Student: The target is a DUF4373 domain-containing protein from Coriobacteriia, and the binder is a nanobody.

Target sequence: MAKITQADIEDAAKNPLKYFSHDSHAAEDTKCRRLLRRCGMEGYGRWWRLCELLAAEDGHRVSVADAEDEELLAESLSFDGTDELGAFLITLTDCGLISMPGDGFISAQLVTEASLYFGKKRASGGKGGSNRGSKGA

Starting design: EVQLVESGGGVVQPGGSLRLSCAASGFTFSVSGMAWYRQAAGIERELIASINFKSYALYVDSVKGRFTISRDNSENTMYLQMNSLRAEDTGLYYCARRSSRSPEYDYWGQGTLVTVSS

Structure prediction before any mutation:
Amino acid sequence: MAKITQADIEDAAKNPLKYFSHDSHAAEDTKCRRLLRRCGMEGYGRWWRLCELLAAEDGHRVSVADAEDEELLAESLSFDGTDELGAFLITLTDCGLISMPGDGFISAQLVTEASLYFGKKRASGGKGGSNRGSKGA
Amino acid sequence: EVQLVESGGGVVQPGGSLRLSCAASGFTFSVSGMAWYRQAAGIERELIASINFKSYALYVDSVKGRFTISRDNSENTMYLQMNSLRAEDTGLYYCARRSSRSPEYDYWGQGTLVTVSS
């Protein structure tokens, strides 16, 4: 059995997730309490929908680099337009829930942590099984 | 009412610099995408730079490396720093707001004139 390296883990962590853990006490976390106060349950629902989009995306980042990317994300989060999306993303950033480092992409630490957890499992399965042909996708 | 008021245009020698400003009002500037267009005589307006709500900027090739778009959300103002100006940069410069409902730009200022000549 091939030895698992950190590089193997990081490569596997980029793959889309079929699922990730949702803490049953997530709404009690300070960041989520800030979101609930500002945006109510509708905003909380949109936050988890964004987490789903991030988890399912290869590399776990979604784009707001141009107008079309913003429109697609606004539609995915059930906003009527990009102004509402922009206000929401600023709020999530202010709450500490997402990062927007200025390269036109969005990420969330919650999904990053989940992806590393499953990256370890995928790297172990890929190295230990017949799944060697899935490298590079 | 949405209003966009450009300023900072003028006459400058080739190789010179200008900084344009766009004062915005009547909408939530901080969440809106914005852009600069220019129009030379006899030509349709052309997009030259855009900036999204998080200050990510895109440029057309003819201005990359010479022009810098930026925004100050606390002052409701967008800027265009224009360096290494050339004669072909002469034109009327407009700021525009991106529609919330489509990828198109729906409100325009009246423009500020930039003339690059010897």
């Amino acid at each position: 059995m091939a030895k698992i390296t950190q590089a193997d883990i990081e490569d596997a962590a980029k793959n889309p997730l079929k699922y990730f853990s949702h803490d049953s006490h997530a709404a009690e976390d300070t960041k989520c309490r800030r979101l609930l106060r500002r945006c109510g349950m509708e905003g909380y629902g949109r936050w988890w929908r964004l987490c789903e989009l991030l988890a399912a995306e290869d590399g776990h980042r979604v784009s707001v680099a141009d107008a079309e990317d913003e429109e697609l994300l606004a539609e995915s989060l059930s906003f009527d337009g990009t102004d509402e999306l922009g206000a929401f993303l600023i709020t999530l950033t202010d709450c500490g829930l997402i990062s927007m480092p200025g390269d036109g992409f969005i990420s969330a630490q919650l999904v990053t942590e989940a992806s590393l957890y499953f990256g370890k499992k995928r790297a172990s399965g890929g190295k230990g099984g017949s799944n060697r042909g899935s490298k590079g996708a | 009412e949405v209003q966009l008021v450009e300023s900072g245009g003028g006459v400058v020698q080739p190789g010179g610099s200008l900084r344009l400003s766009c004062a915005a009002s009547g909408f939530t500037f901080s969440v809106s995408g914005m852009a600069w267009y220019r129009q030379a005589a006899g030509i349709e307006r052309e997009l030259i730079a855009s900036i999204n709500f998080k200050s990510y900027a895109l440029y057309v090739d003819s201005v990359k490396g010479r022009f810098t778009i930026s925004r100050d959300n606390s002052e409701n103002t967008m800027y265009l720093q224009m360096n290494s100006l050339r004669a072909e940069d002469t034109g009327l410069y407009y700021c525009a707001r991106r529609s919330s409902r489509s990828p198109e730009y729906d409100y325009w200022g009246q423009g500020t004139l930039v003339t690059v000549s010897s």

With residues numbered sequentially along each chain, how does this design sit?

Tutor: Every structure and binding effect here is computed, not measured. In the binder's CDR2, Phe53 rests on a nonpolar patch formed by the target's Gly86, Leu89, Ile90 and Met100, while Asn52 hydrogen-bonds to the backbone of target Val64. In CDR1, Val31 and Ser32 meet target Asp83. CDR3 faces acidic surface, where the binder's Arg98 forms a salt bridge with target Glu70 and its Ser100 hydrogen-bonds to the backbone of target Thr82 and Asp83.

Student: Call the best design so far the template. What happens in a trial with phenylalanine in place of the binder's Lys54 and isoleucine in place of Leu58?

Tutor: Predicted binding is greatly improved, and this becomes the template. Lys54 touches only target Met100, whereas phenylalanine also reaches Val64 and Gly104. Leu58 leans on target Asp66, while isoleucine just grazes it and Ala65. Removing a charge beside nonpolar residues may help, but neither substitution can be credited separately.

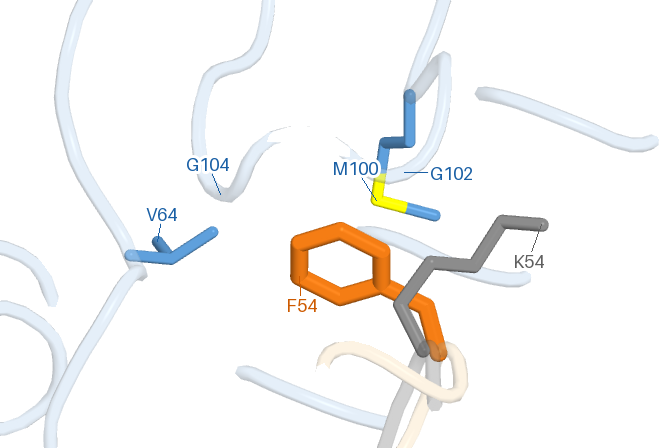
Phenylalanine (orange) in place of Lys54 (gray), with target Val64, Met100, Gly102 and Gly104 in blue. Dashes in these pictures mark polar contacts in a single prediction; some don't hold up in repeat predictions, and the text doesn't count them.

Student: What about lysine in place of Arg98 and phenylalanine in place of Arg101?

Tutor: The pair is predicted to weaken binding sharply, so the template stays. Arg98 pairs with target Glu70, and Arg101 hydrogen-bonds to the backbone of target Asp80. The variant cannot be placed reliably, so its contacts are unknown, though lysine has less reach and phenylalanine's ring cannot donate that bond.

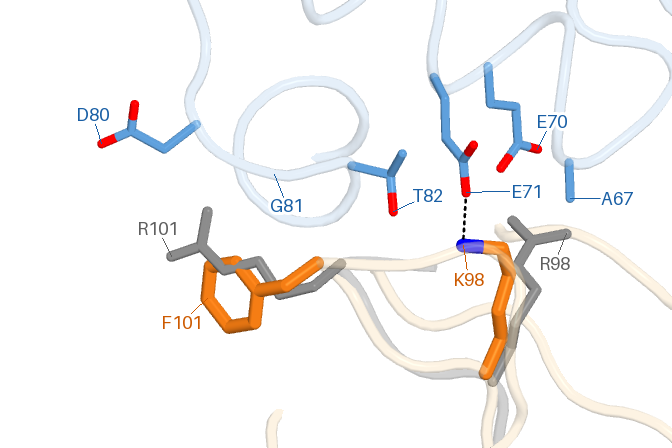
Lysine in place of Arg98 and phenylalanine in place of Arg101, near target Ala67, Glu70 and Asp80.

Student: And threonine in place of Phe53?

Tutor: It is predicted to bind worse. The ring contacts target Glu70, Gly86, Leu89, Ile90 and Met100, while threonine only brushes Glu70, Gly86 and Ile90. It is probably too small to cover the patch, and Phe53 stays.

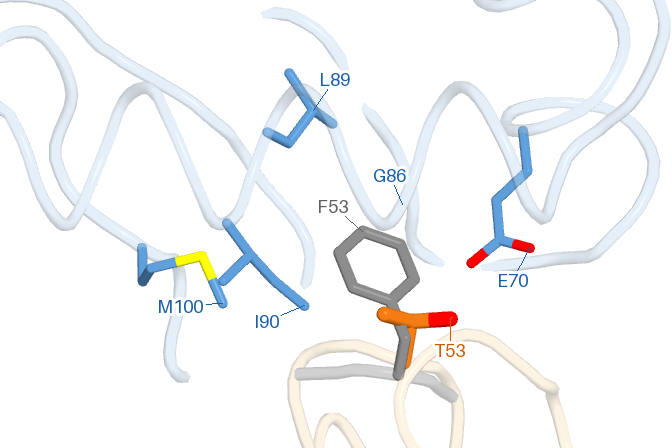
Threonine in place of Phe53, facing target Glu70, Gly86, Leu89, Ile90 and Met100.

Student: Suppose we have aspartate in place of Asn52, arginine in place of Tyr56 and arginine in place of Ser100?

Tutor: That design is much less likely to bind, by the model, and is dropped with no dependable pose. In the template, Asn52 bonds to target Val64 and Glu70, Tyr56 lies along the target's Gly102 to Gly104 loop, and Ser100 bonds to target Thr82. Aspartate might repel Glu70, but any of these substitutions could be responsible.

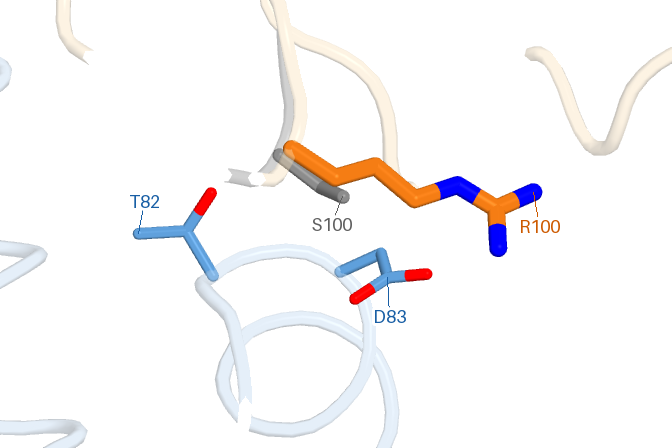
Arginine in place of Ser100 near target Thr82 and Asp83, with the variant laid onto the earlier design's pose.

Student: What of alanine in place of Val31, tyrosine in place of Phe53 and leucine in place of Ile58?

Tutor: Predicted affinity decreases, and none is kept. Alanine loses valine's contact with target Asp83, tyrosine loses target Ile90 and Met100, and leucine settles back against target Asp66. Tyrosine's hydroxyl may suit the nonpolar patch poorly, although this trial does not isolate it.

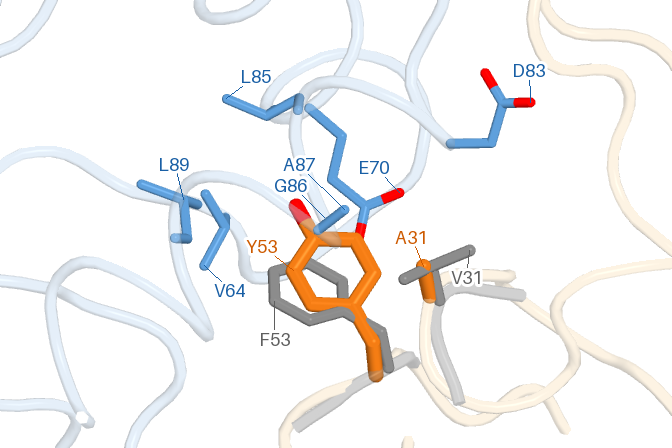
Tyrosine in place of Phe53 and alanine in place of Val31, with target Glu70, Asp83, Gly86, Ala87 and Leu89.

Student: And threonine in place of Val31, histidine in place of Phe53 and glycine in place of Arg101?

Tutor: Predicted binding is greatly reduced, so the template holds. No trustworthy arrangement emerges. Plausibly, the more polar residues at binder positions 31 and 53 fit less well around target Gly86, and glycine removes the side chain that bonds to target Asp80.

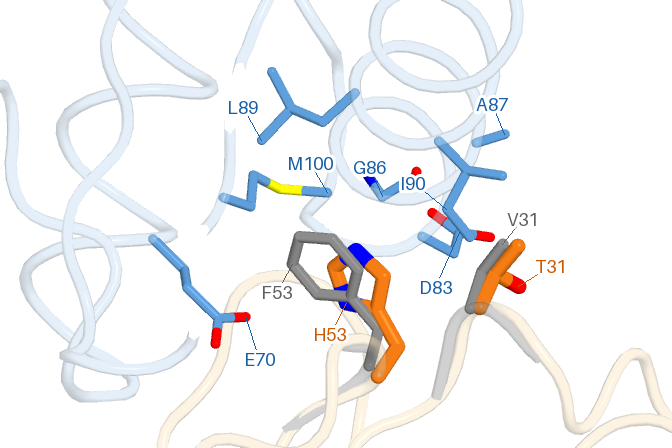
Histidine in place of Phe53 and threonine in place of Val31, laid onto the earlier design's pose near target Asp83, Gly86 and Ile90.

Student: What does threonine in place of the binder's Pro103 do?

Tutor: It is predicted to strengthen binding, and it joins the template. Proline simply rests against target Glu71. Threonine touches target Ala67 and hydrogen-bonds to Glu71 through its backbone. Proline has no backbone NH to offer a carboxylate, which may explain the gain.

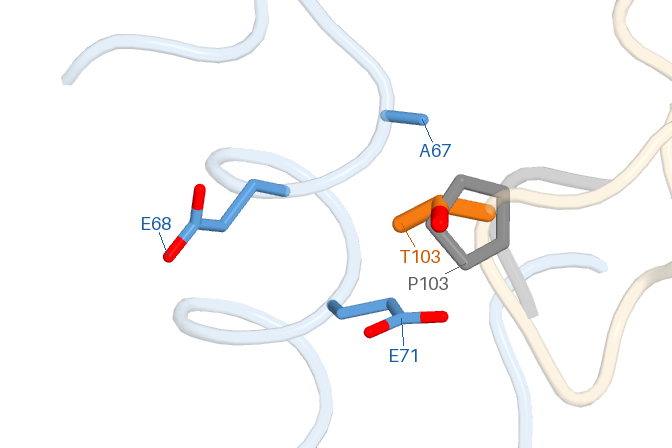
Threonine in place of Pro103, beside target Ala67, Glu68 and Glu71.

Student: How about isoleucine in place of Phe54, isoleucine in place of Tyr56 and proline in place of Ser100?

Tutor: Predicted affinity increases, and all three carry forward. Ile54 keeps only target Met100, while Ile56 covers the same target residues as tyrosine, Ala65 and Gly102 to Gly104, so neither ring seems essential. Pro100 keeps the backbone-to-backbone bond with target Thr82 and adds one with Asp83. Elsewhere, binder Phe53 gains target Val64, though CDR3 loses its backbone bonds to target Glu71. The benefit belongs to the set as a whole.

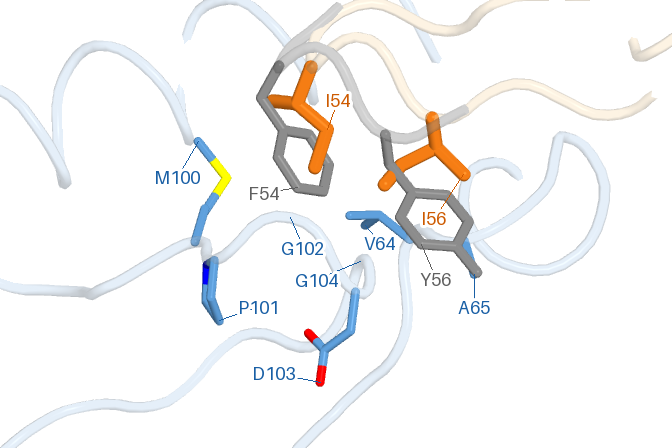
Isoleucine in place of both Tyr56 and Phe54, with target Val64, Ala65 and Met100 through Gly104.

Student: What follows from alanine in place of Ser32 and tryptophan in place of Phe53?

Tutor: The design is less likely to bind, by the model, and is set aside. Alanine cannot make serine's hydrogen bond to target Asp83. Tryptophan stays on the nonpolar patch but, despite its size, loses target Val64 and Glu70. Either change could account for the decline.

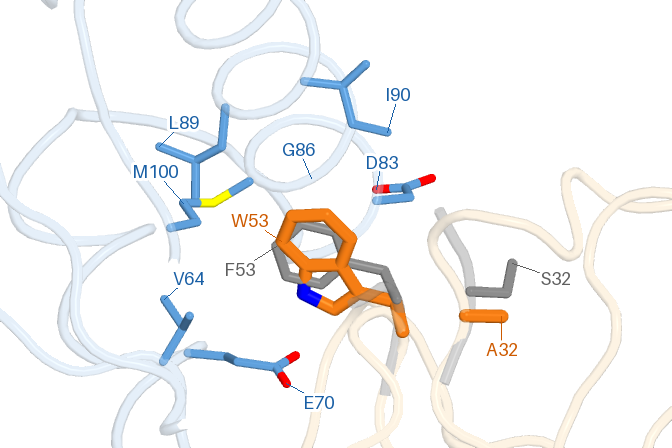
Tryptophan in place of Phe53 and alanine in place of Ser32, with target Val64, Glu70, Asp83 and Ile90.

Student: And isoleucine in place of Val31, glycine in place of Arg101 and phenylalanine in place of Thr103?

Tutor: This variant is predicted to bind far worse, leaving the template as it is. There, Val31 sits against target Asp83, Gly86 and Ala87, Thr103 meets target Ala67, Glu68 and Glu71, and Arg101 only skims the surface. Crowding or a looser CDR3 is conceivable, but the variant's placement is too uncertain for contacts to explain the result.

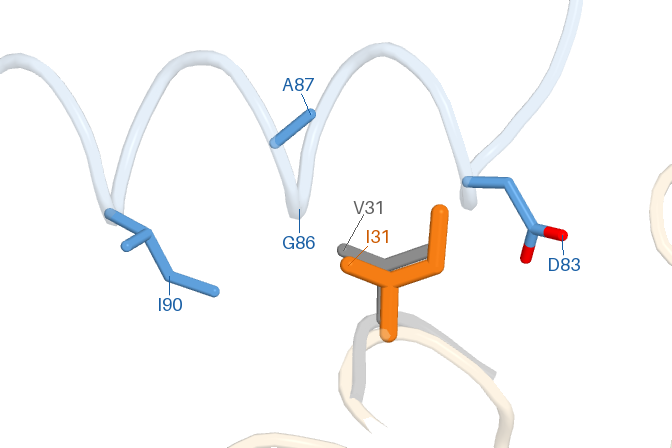
Isoleucine in place of Val31, near target Asp83, Gly86, Ala87 and Ile90.

Student: What about leucine in place of Phe53?

Tutor: Predicted affinity decreases steeply, so phenylalanine remains. Of the ring's partners on the target, leucine keeps Gly86 and Ile90 but loses Val64, Glu70, Leu89 and Met100. Being hydrophobic is apparently not enough here.

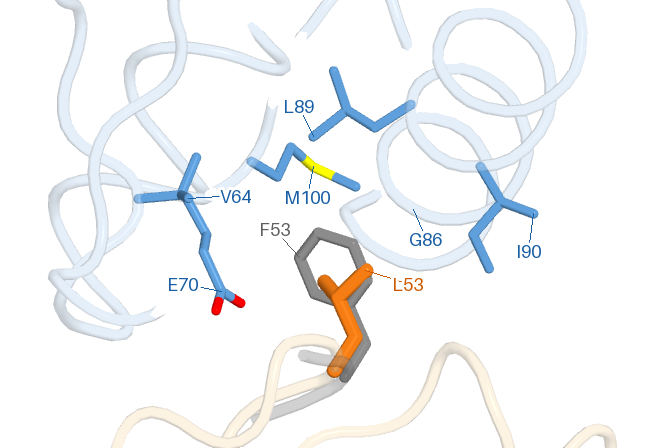
Leucine in place of Phe53, among target Val64, Glu70, Gly86, Leu89, Ile90 and Met100.

Student: And isoleucine in place of Phe53?

Tutor: It too is predicted to weaken binding greatly and is not kept. Isoleucine reaches only target Gly86. As with leucine, the bonds from binder Ser32 and Pro100 to target Asp83 disappear, suggesting that the broad, flat ring also helps seat the neighbouring loops.

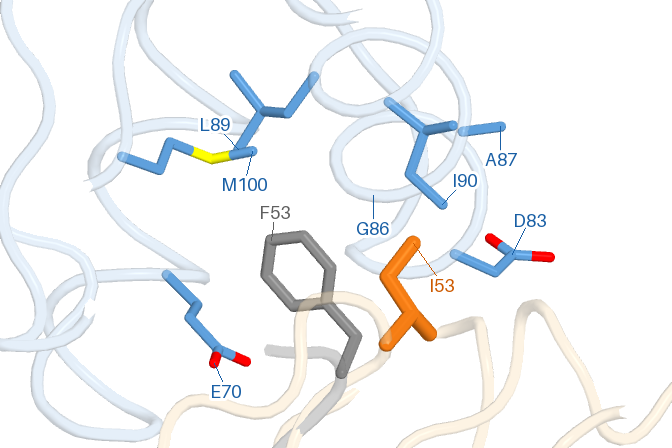
Isoleucine in place of Phe53, with target Asp83, Gly86, Leu89, Ile90 and Met100.

Student: What happens with alanine in place of Ile54 and serine in place of Pro100?

Tutor: The design is predicted to bind better and becomes the template. Alanine retains little of isoleucine's contact with target Met100. Serine gives up proline's backbone-to-backbone bond with target Asp83, but its hydroxyl bonds to the backbone of both Thr82 and Asp83. Binder Thr103 also regains its bond to target Glu71. These polar contacts may outweigh the lost packing, though the substitutions are not tested apart.

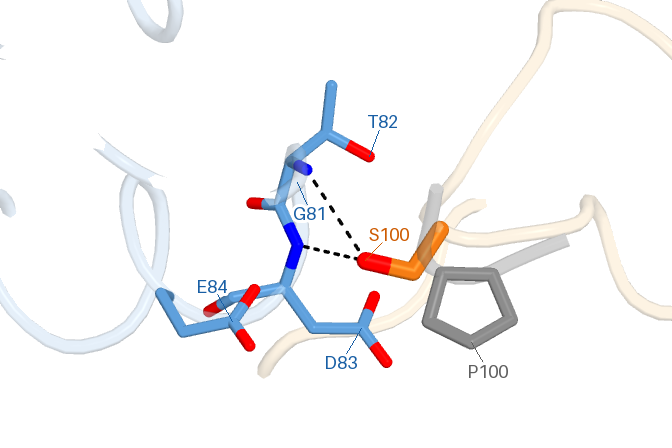
Serine in place of Pro100, beside target Gly81, Thr82, Asp83 and Glu84.

Student: How does valine in place of Arg98 fare?

Tutor: It is far less likely to bind, by the model, so Arg98 stays. Arginine lies against target Ala67 and forms the salt bridge with Glu70. The variant has no reliable pose, but short, uncharged valine cannot make that bridge, which is probably an anchor.

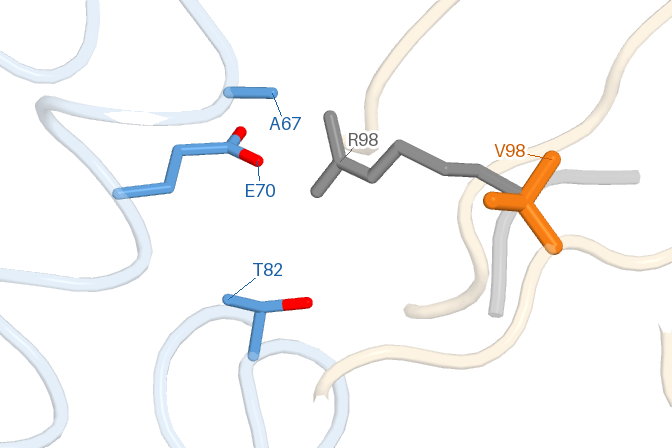
Valine in place of Arg98, near target Ala67, Glu70 and Thr82.

Student: And arginine in place of Ser100?

Tutor: Predicted binding is sharply reduced, and serine is retained. Arginine keeps the backbone pairing with target Thr82 and still touches Asp83, but loses serine's other hydrogen bonds to them. This spot seems to suit a compact residue, despite the nearby negative charge.

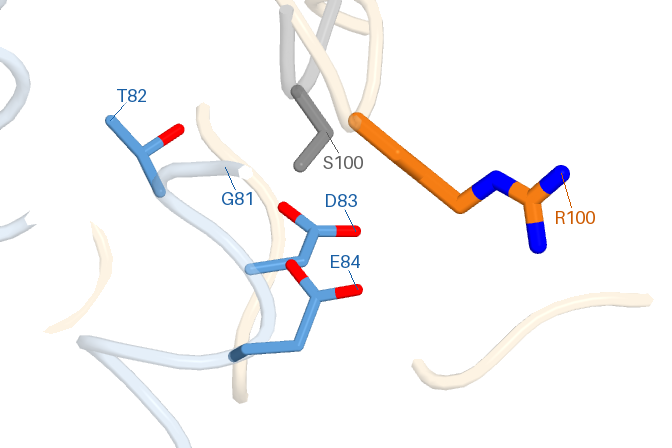
Arginine in place of Ser100, with target Gly81, Thr82, Asp83 and Glu84.

Student: What about arginine in place of Ser100 together with arginine in place of Thr103?

Tutor: The pair is predicted to bind much worse than the template and is discarded. Arg100 forms a salt bridge with target Glu84, and Arg103 keeps threonine's contacts while adding bridges to target Glu68 and Glu71. Those gains do not explain the outcome. Losing serine's hydroxyl bonds and confining long, flexible side chains may cost more than the bridges return.

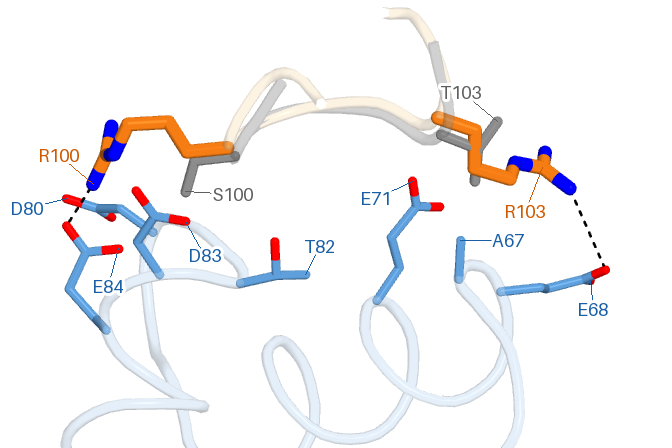
Arginine in place of both Ser100 and Thr103, with target Glu68, Glu71, Thr82, Asp83 and Glu84.

Student: Which design is best overall?

Tutor: The one with alanine in place of Lys54, isoleucine in place of Tyr56, isoleucine in place of Leu58 and threonine in place of Pro103. It is predicted to bind far better than the start, with a confidently modelled interface.

Final design: EVQLVESGGGVVQPGGSLRLSCAASGFTFSVSGMAWYRQAAGIERELIASINFASIAIYVDSVKGRFTISRDNSENTMYLQMNSLRAEDTGLYYCARRSSRSTEYDYWGQGTLVTVSS

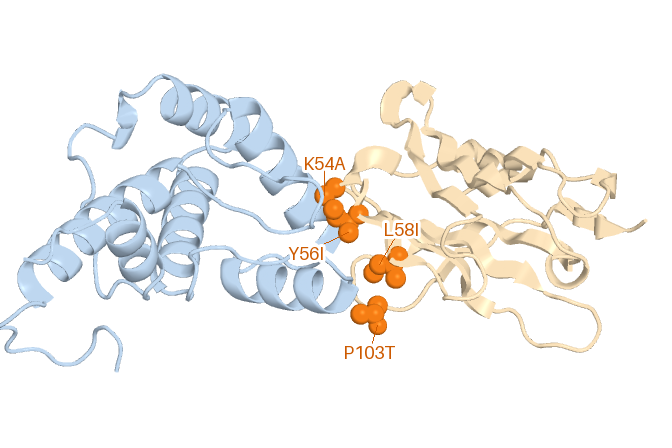
The whole final complex, with the target pale blue, the binder pale orange and side chains that differ from the start as orange spheres.

Student: So what does this target want from a binder?

Tutor: The predictions favor phenylalanine at binder position 53, covering the target's nonpolar patch, and arginine at 98, pairing with target Glu70. They favor a compact residue at 100 that bonds to the target's Thr82 and Asp83 backbone, and threonine over proline at 103, beside target Glu71. Around these, the best design keeps Val31 and Asn52 and has nonpolar residues at 54, 56 and 58, although those positions only ever change alongside others.

The predictions argue against swapping the ring at 53 for a smaller side chain, removing the charge at 98 or putting arginine at 100. Even on this acidic surface, a close fit appears to matter more than extra positive charge.